A tyrosine marks one end of this site on a cupin domain-containing protein from Actinomycetota. It sits on a strand that runs on through polar residues into an acidic loop, and a second loop nearby offers a proline and an isoleucine. The binder is a minibinder of 84 residues.

Target sequence: MKFEFVTGAPISEEQALREAAEMGLHAIAYDHQQTEDSEVHFHEFNVNIWLISGEAAFATPDGEIYEAKSGCRLSAPAGWLHQELISPTHRLVLGTNIPASEWTQPIDKTEPGMLRA

Starting binder sequence: NYTKLMEKFPNSEGNEAMIQALRYIEEKYAGYKDVRVRSLSKMSDNVFVVKLAVDEYRVMISYDVVTGEVSEFLLSKSRRKLKQ

Predicted starting complex, target first:
């Protein structure tokens, strides 16, 4: 898969979970508050995010910033370098191709050899 | 400082989770100079996850507001780790 960031009409949590299931993803809905910018990191799994309510923002090392509101969707492959930027409480659905029970630690990875750990 | 956190955000389950995570660090770790909350997630009705920085280390704490269970997932440095 390749990176994609799309804006659209607000989407309900139930619809986002259905979309994730139709894509064959392992999905969970939760609330998140980012109290400081994260370090640049990546994950070992493909990430699909549906922003349900509130606001969030992500930055990439090339200086691009992706500001998400309700209805925004983000898809990114394993190894995608990013930061979560400071944000108020928002609700999202996270869908991944690897179930969370199988993720290796640390979940937020910073070195290339951590892929396929 | 969890006392100041409670004064700023009273009656929030999220504030309680942050306080319990900070207490966990104070009880289990010694010799650190600084601890701060980096993020808060509410994973379900009862379960919160708090990401913390303890000096250069990064720690995730899970807190269940019903059972009181506190679990640590990982401690790692925020920058390059030395190879083993």
């Amino acid at each position: 898969m390749k990176f994609e960031f799309v804006t659209g009409a607000p989407i309900s949590e139930e619809q986002a979970l259905r979309e994730a299931a139709e894509m064959g993803l392992h999905a969970i809905a939760y609330d998140h508050q980012q109290t400081e910018d994260s370090e640049v990191h990546f994950h070992e799994f493909n990430v699909n995010i549906w922003l349900i309510s509130g606001e969030a923002a992500f930055a990439t090392p090339d200086g691009e910033i992706y500001e998400a509101k309700s209805g925004c969707r983000l898809s990114a492959p394993a190894g995608w370098l990013h930061q979560e930027l400071i944000s108020p409480t928002h609700r999202l659905v996270l869908g991944t191709n690897i179930p969370a029970s199988e993720w290796t630690q640390p979940i937020d990875k910073t070195e290339p050899g951590m892929l396929r750990a | 400082n969890y006392t100041k956190l409670m004064e700023k955000f009273p009656n929030s389950e999220g504030n309680e989770a942050m306080i319990q995570a900070l207490r966990y660090i104070e009880e289990k770790y010694a010799g650190y100079k600084d601890v701060r909350v980096r993020s808060l997630s509410k994973m379900s009705d009862n379960v919160f996850v708090v990401k913390l920085a303890v000096d250069e280390y990064r720690v995730m704490i899970s807190y269940d507001v019903v059972t009181g269970e506190v679990s640590e997932f990982l401690l790692s440095k925020s920058r390059r780790k030395l190879k083993q």

All structures here are computed, and so are the outcomes judged from their interfaces; nothing is measured.

At the start, the binder's first strand pairs with the target's: Arg38, Leu40 and Lys42 form backbone hydrogen bonds along the stretch from target Asp31 to Glu36. Binder Ser41 and Met43 rest against the tyrosine, target Tyr30, while basic side chains meet target Glu36, Glu39 and Asp108. From here on, residues belong to the binder unless identified as the target's.

What does p.Gly14Asp + p.Arg79Lys do to the starting design? Predicted affinity rises, and the mutant becomes the running best. In the second helix, glycine has no side chain to offer, whereas Asp14 hydrogen-bonds to target Gln33, against which Leu40 now also settles. Loop position 79 makes no lasting contact either way, so the aspartate is the likelier contributor, though it is not tested alone.

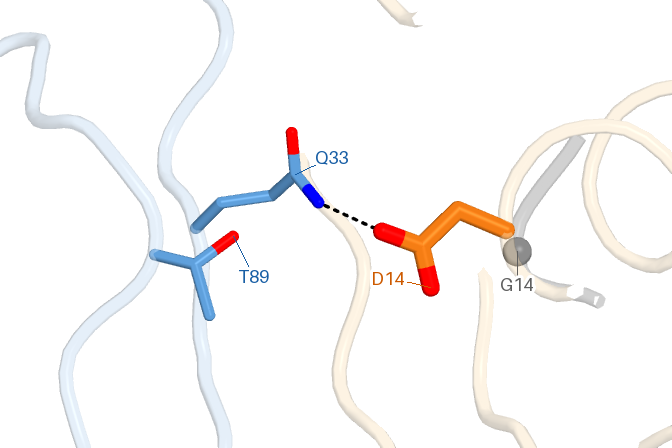
p.Gly14Asp with target Gln33 and Thr89, showing the old residue in gray, the new side chain in orange and target residues in blue. Each close-up shows one of several predicted models, with close polar atoms joined by dashes; some don't hold up in repeat predictions, and the text doesn't count them.

How does p.Ser41Arg + p.Lys42His + p.Lys77Tyr compare? It ranks lower and is set aside. Arg41 keeps serine's contacts and adds packing against target His32, and His42 preserves the backbone bond to target Asp31. Tyr77, however, gives up lysine's salt bridge to target Glu111, and the newly gained contacts with target Gln33 disappear. These losses may outweigh the additions.

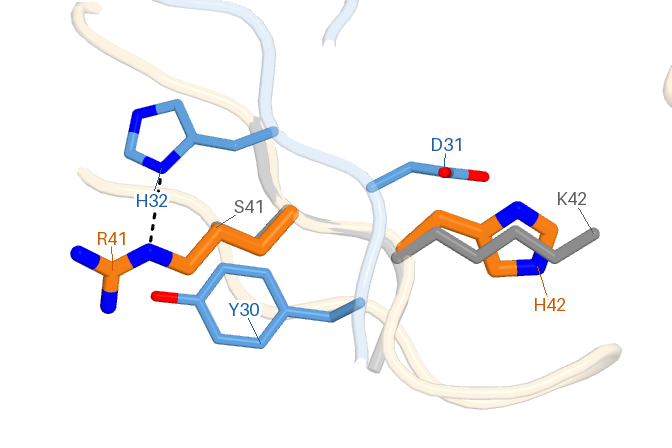
p.Ser41Arg and p.Lys42His beside target Tyr30, Asp31 and His32.

What follows from p.Leu40Ile + p.Phe73Met + p.Lys77Trp? Predicted affinity is about level, so the running best stands. Met73, on the fourth strand, lies against target Gln105 and Ile107, where phenylalanine only grazes the glutamine. Trp77 exchanges a salt bridge for contact with target Pro106, while Ile40 loses leucine's packing on target Gln33. Gains along the loop plausibly cancel losses elsewhere.

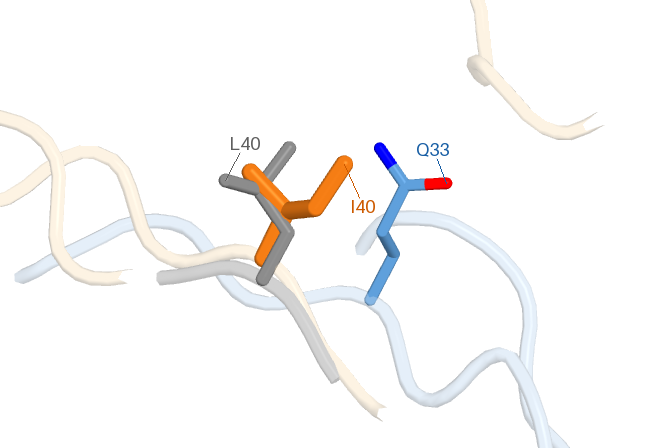
p.Leu40Ile beside target Gln33.

And if the substitutions are p.Leu40Tyr + p.Lys42Gln + p.Arg58Pro? This set is predicted to destabilize the complex and is dropped. Backbone pairing survives at 40 and 42, but tyrosine does not reproduce leucine's fit against target Gln33. Pro58 removes a salt bridge to target Glu39 and, lacking an amide hydrogen, may also disturb the binder's third strand.

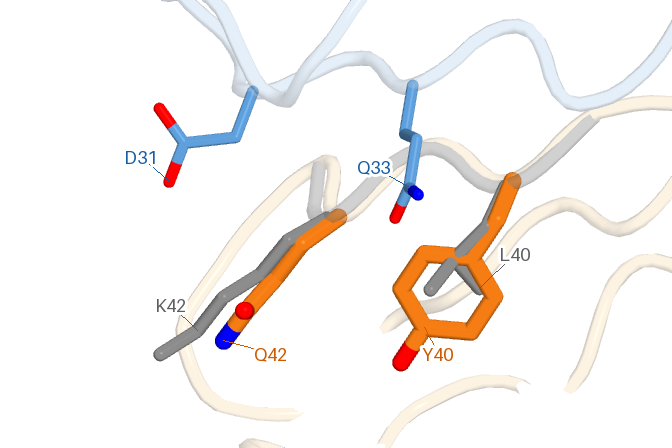
p.Leu40Tyr and p.Lys42Gln with target Asp31 and Gln33.

Where does p.Asn1Gly + p.Asn11Glu + p.Lys51Arg land? It ranks higher, and all three substitutions are carried forward. Positions 1 and 11 have no persistent target contact in this model. On the second strand, Arg51 inherits lysine's salt bridge to target Asp108, and its broad guanidinium group may suit the carboxylate better. Other contacts both come and go, leaving the cause uncertain.

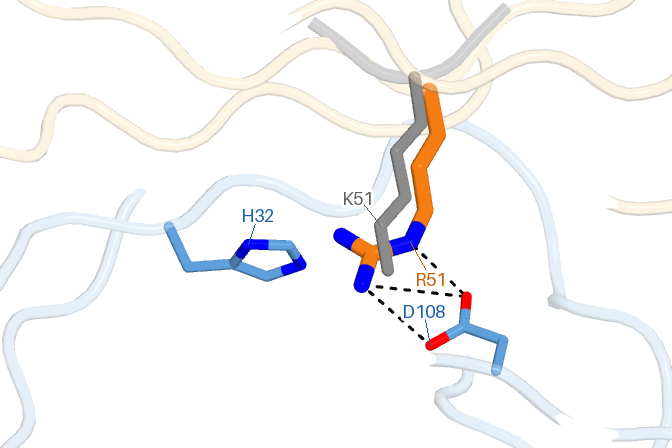
p.Lys51Arg with target His32 and Asp108.

What should we expect of p.Phe9Asn + p.Phe73Tyr? Predicted affinity hardly moves, and neither is kept. The loop residue Phe9 covers target Gln33 and Thr35, whereas the smaller asparagine only brushes the glutamine. Tyr73 meets target Gln105 just as phenylalanine now does. In this combination, at least, the ring at 9 seems dispensable.

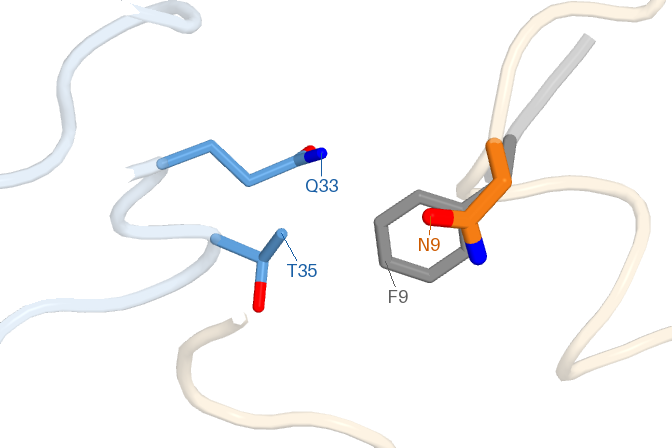
p.Phe9Asn near target Gln33 and Thr35.

How do two amides fare, p.Ser41Gln + p.Phe73Asn? The mutant ranks alongside the running best without replacing it. Gln41 retains serine's contacts and also leans on target His32, while Asn73 stays against target Gln105 and adds a hydrogen bond to it. Polar groups give up bonds to water when they pair, which may explain the lack of net gain.

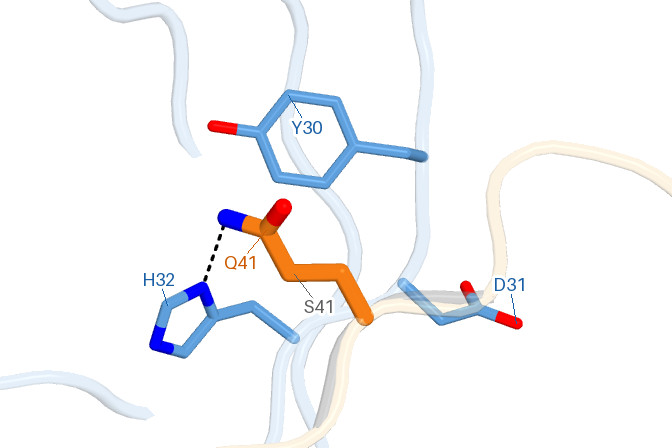
p.Ser41Gln with target Tyr30, Asp31 and His32.

What happens with p.Val37Ala + p.Arg58Tyr? Predicted affinity increases, making this the running best. Position 37 bonds to target Thr35 through its backbone, which alanine does as valine did. Arg58 by now only skims target Glu39, and so does tyrosine. Elsewhere, Arg38 recovers a salt bridge to target Glu36 and Phe73 reaches target Pro106, so the benefit may be indirect.

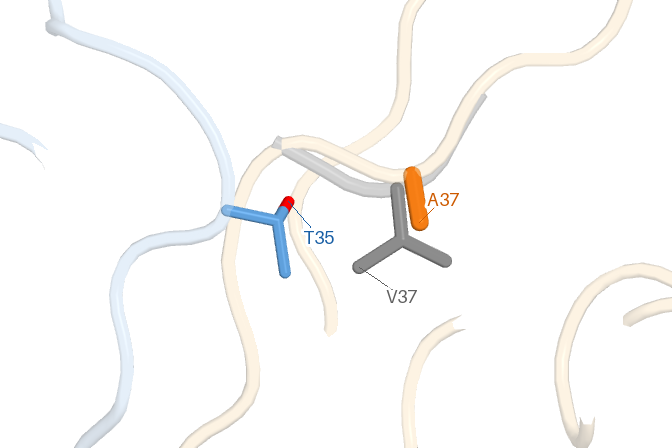
p.Val37Ala next to target Thr35.

Which way does p.Lys8Gly + p.Ala37Val + p.Phe73Lys go? Predicted affinity falls steeply, and the mutant is discarded. Lys73 touches target Ile107 in place of Pro106, the binder shifts, and the salt bridges from Arg38 to target Glu39 and from Arg51 to target Asp108 break. Val37 keeps its backbone bond. Lys8 has only glancing target contacts, but glycine there could loosen the first helix.

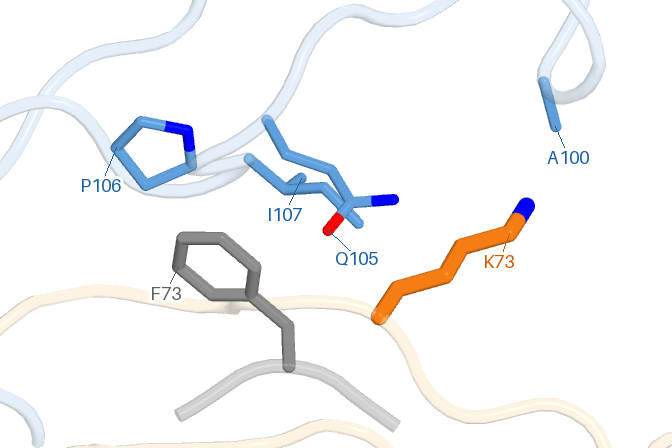
p.Phe73Lys among target Ala100, Gln105, Pro106 and Ile107.

What about p.Phe9Tyr + p.Lys81Asn? The ranking is essentially unchanged, and the running best stays. Tyr9 packs as phenylalanine does and adds a hydrogen bond to target Thr35, but Ala37 and Arg38 lose backbone bonds to that threonine. This looks like an exchange of partners. Loop position 81 remains without a steady contact.

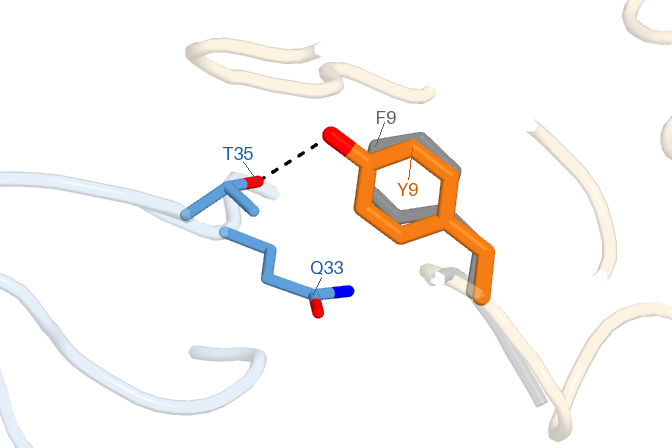
p.Phe9Tyr with target Gln33 and Thr35.

How does the complex respond to p.Arg38Leu + p.Phe73Lys? Its predicted stability is much the same, and the pair is not adopted. Leu38 cannot form arginine's salt bridges to target Glu36 and Glu39, yet it maintains backbone pairing and still lies against target Glu36. Lys73 again meets target Ile107 in a shifted pose that separates Arg51 from target Asp108. New hydrogen bonds, from Glu11 to target Gln33 and from the Leu74 backbone to target Gln105, may compensate.

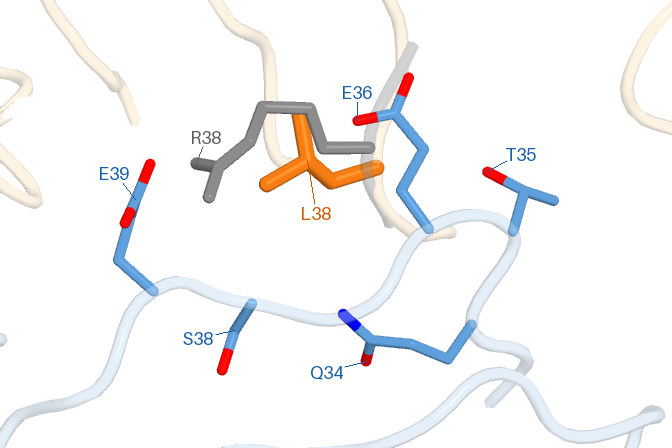
p.Arg38Leu with target Gln34, Thr35, Glu36, Ser38 and Glu39.

What comes of p.Glu11Leu + p.Arg51Gln + p.Lys79Arg? This mutant is expected to be a weaker binder and is left behind. In the running best, Glu11 now touches and hydrogen-bonds to target Thr89, and leucine does neither. Neutral Gln51 forfeits the salt bridge to target Asp108, while position 79 stays marginal. The binder moves, and Met60 leaves target Ile107. Either polar loss could contribute.

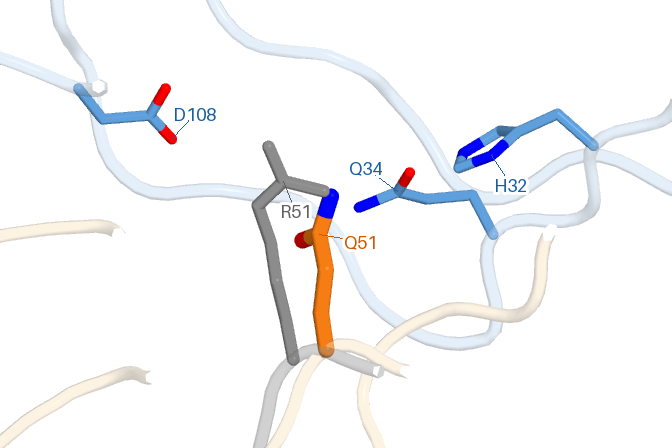
p.Arg51Gln with target His32, Gln34 and Asp108.

Where would you place p.Glu11Arg + p.Leu40Ile + p.Met43Gln? It ranks far lower and is not kept. The binder cannot be positioned reliably, so its new contacts are unknown. The substitutions reverse the charge beside target Thr89, reshape the side chain on target Gln33 and put a polar amide where methionine meets target Tyr30. Ile40 appears earlier in a mutant that holds level, which casts more suspicion on the other two.

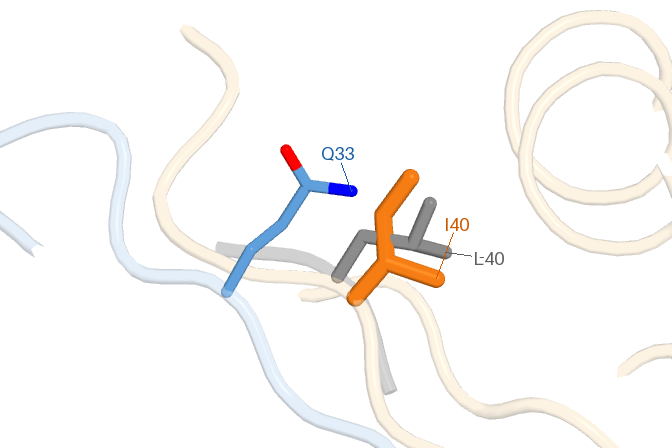
p.Leu40Ile beside target Gln33, with the mutant overlaid on the running best's pose.

What is the effect of shortening two acids, p.Glu11Asp + p.Glu69Asp? Predicted affinity holds roughly steady, and the glutamates stay. Asp11 keeps the hydrogen bond to target Thr89 but loses the packing, which suggests that the extra methylene matters little. Position 69, on the fourth strand, engages the target in neither form.

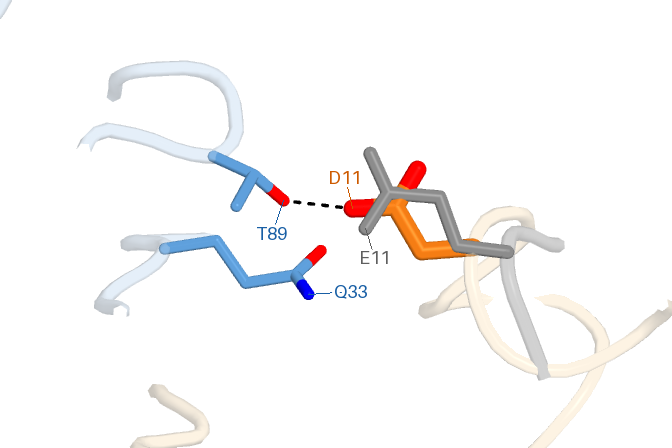
p.Glu11Asp with target Gln33 and Thr89.

How does p.Tyr58Arg + p.Val65Ile turn out? Predicted affinity decreases, so the running best is retained. Arg58 makes a salt bridge to target Glu39, which tyrosine hardly reaches, and loop position 65 has no regular contact before or after. Phe73 slips off target Pro106, but the contacts do not clearly explain the result. An added salt bridge evidently guarantees nothing.

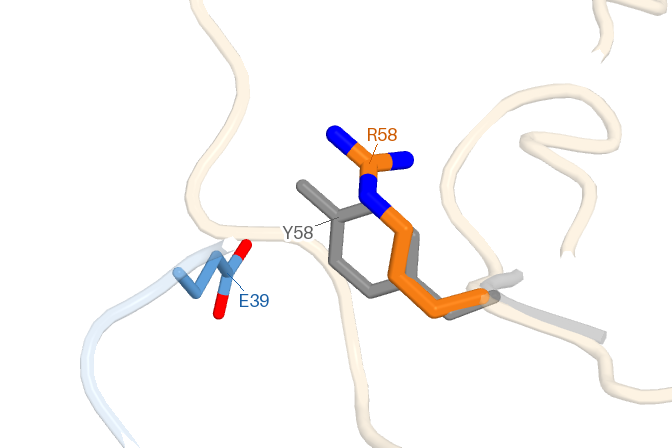
p.Tyr58Arg beside target Glu39.

What does p.Ala37Val + p.Phe73Lys do with Lys8 left in place? It is predicted to destabilize the complex and is rejected. Val37 still bonds to target Thr35, and Lys73 trades target Pro106 for Ile107. As the pose shifts, Arg51 and Met60 lose their target partners. The decline is smaller than when p.Lys8Gly is included, implying that the glycine carries its own cost in this background.

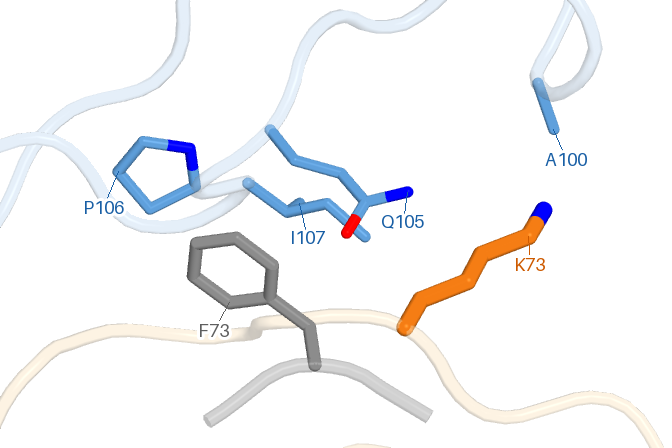
p.Phe73Lys facing target Ala100, Gln105, Pro106 and Ile107.

And the combination p.Tyr58Arg + p.Phe73Lys? It ranks about even with the running best, which remains in place. Arg58 bridges to target Glu39, and Lys73 comes with the same shift and the same losses at Arg51 and Met60. Met43 gains contact with target Ile28. Lys73 thus holds level in mutants with Ala37 and loses in those with Val37, hinting that alanine matters, although other substitutions differ too.

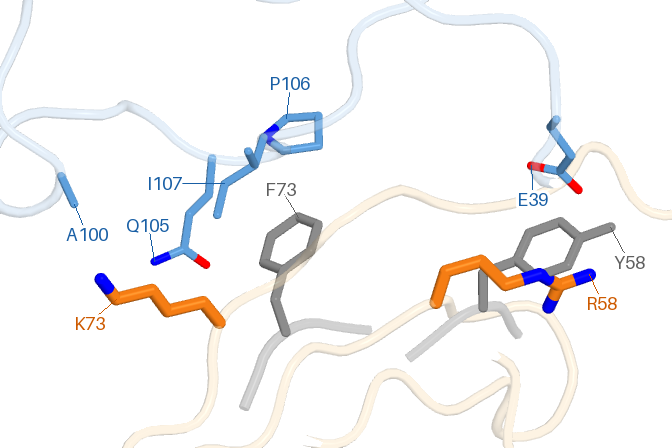
p.Phe73Lys and p.Tyr58Arg with target Glu39, Ala100, Gln105, Pro106 and Ile107.

What would you guess for p.Phe9Lys + p.Ser41Thr? The mutant is expected to be a much weaker binder and is not taken up. Lys9 keeps none of phenylalanine's packing against target Gln33 and Thr35, while Thr41, like serine, rests on target Tyr30 and hydrogen-bonds to target His32. The binder changes position, drawing Met60 away from target Ile107 and Phe73 from target Pro106. Since the mutant with Asn9 holds level, losing the ring is probably not the whole explanation. Lysine's charge or threonine's extra methyl group may upset the fit, but this pair cannot tell us which.

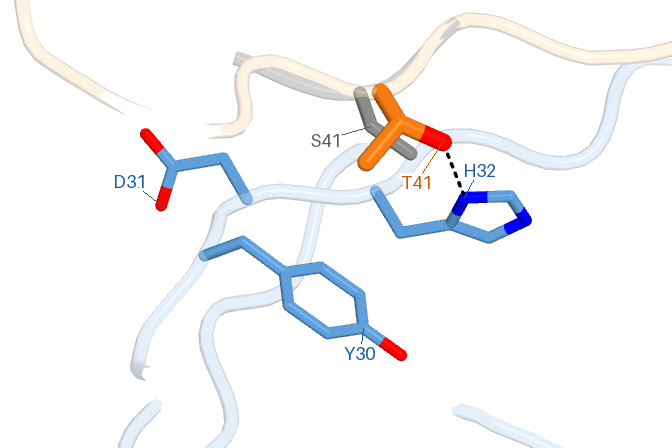
p.Ser41Thr with target Tyr30, Asp31 and His32.

The best design overall is therefore p.Asn1Gly + p.Asn11Glu + p.Gly14Asp + p.Val37Ala + p.Lys51Arg + p.Arg58Tyr + p.Arg79Lys. It ranks far higher than the start, and its interface is predicted with confidence.

Final binder sequence: GYTKLMEKFPESEDNEAMIQALRYIEEKYAGYKDVRARSLSKMSDNVFVVRLAVDEYYVMISYDVVTGEVSEFLLSKSKRKLKQ

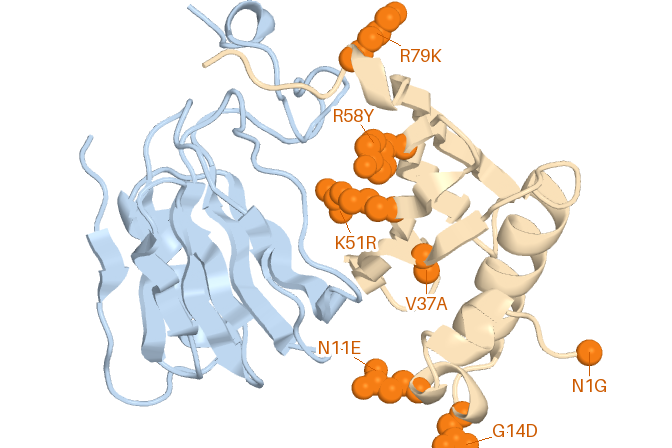
The whole final complex, with the target pale blue, the binder pale orange and side chains that differ from the start as orange spheres.

What, then, does this target want? The predictions favor a binder strand, here positions 36 to 43, whose backbone pairs with target Asp31, Gln33 and Thr35. Along it they favor alanine at 37, leucine at 40 against target Gln33, and serine at 41 with methionine at 43 against target Tyr30. Glutamine also appears acceptable at 41.

Around that strand, the favored design sets arginines at 36, 38, 51 and 80 against target Glu36, Glu39 and Asp108, although some of these bridges can be traded for other contacts. An acid at 11 reaches target Thr89. Phe9 covers target Gln33 and Thr35, with tyrosine or asparagine tolerated there, and Met60 and Phe73 cover the target loop from Gln105 to Ile107, where position 73 accepts varied side chains.

The cautions are tentative, because the substitutions come in groups. The predictions lean against glycine at 8, lysine at 9 together with threonine at 41, a return to valine at 37, proline at 58, and mutants that give up the acid at 11, the methionine at 43 or the positive charge at 51.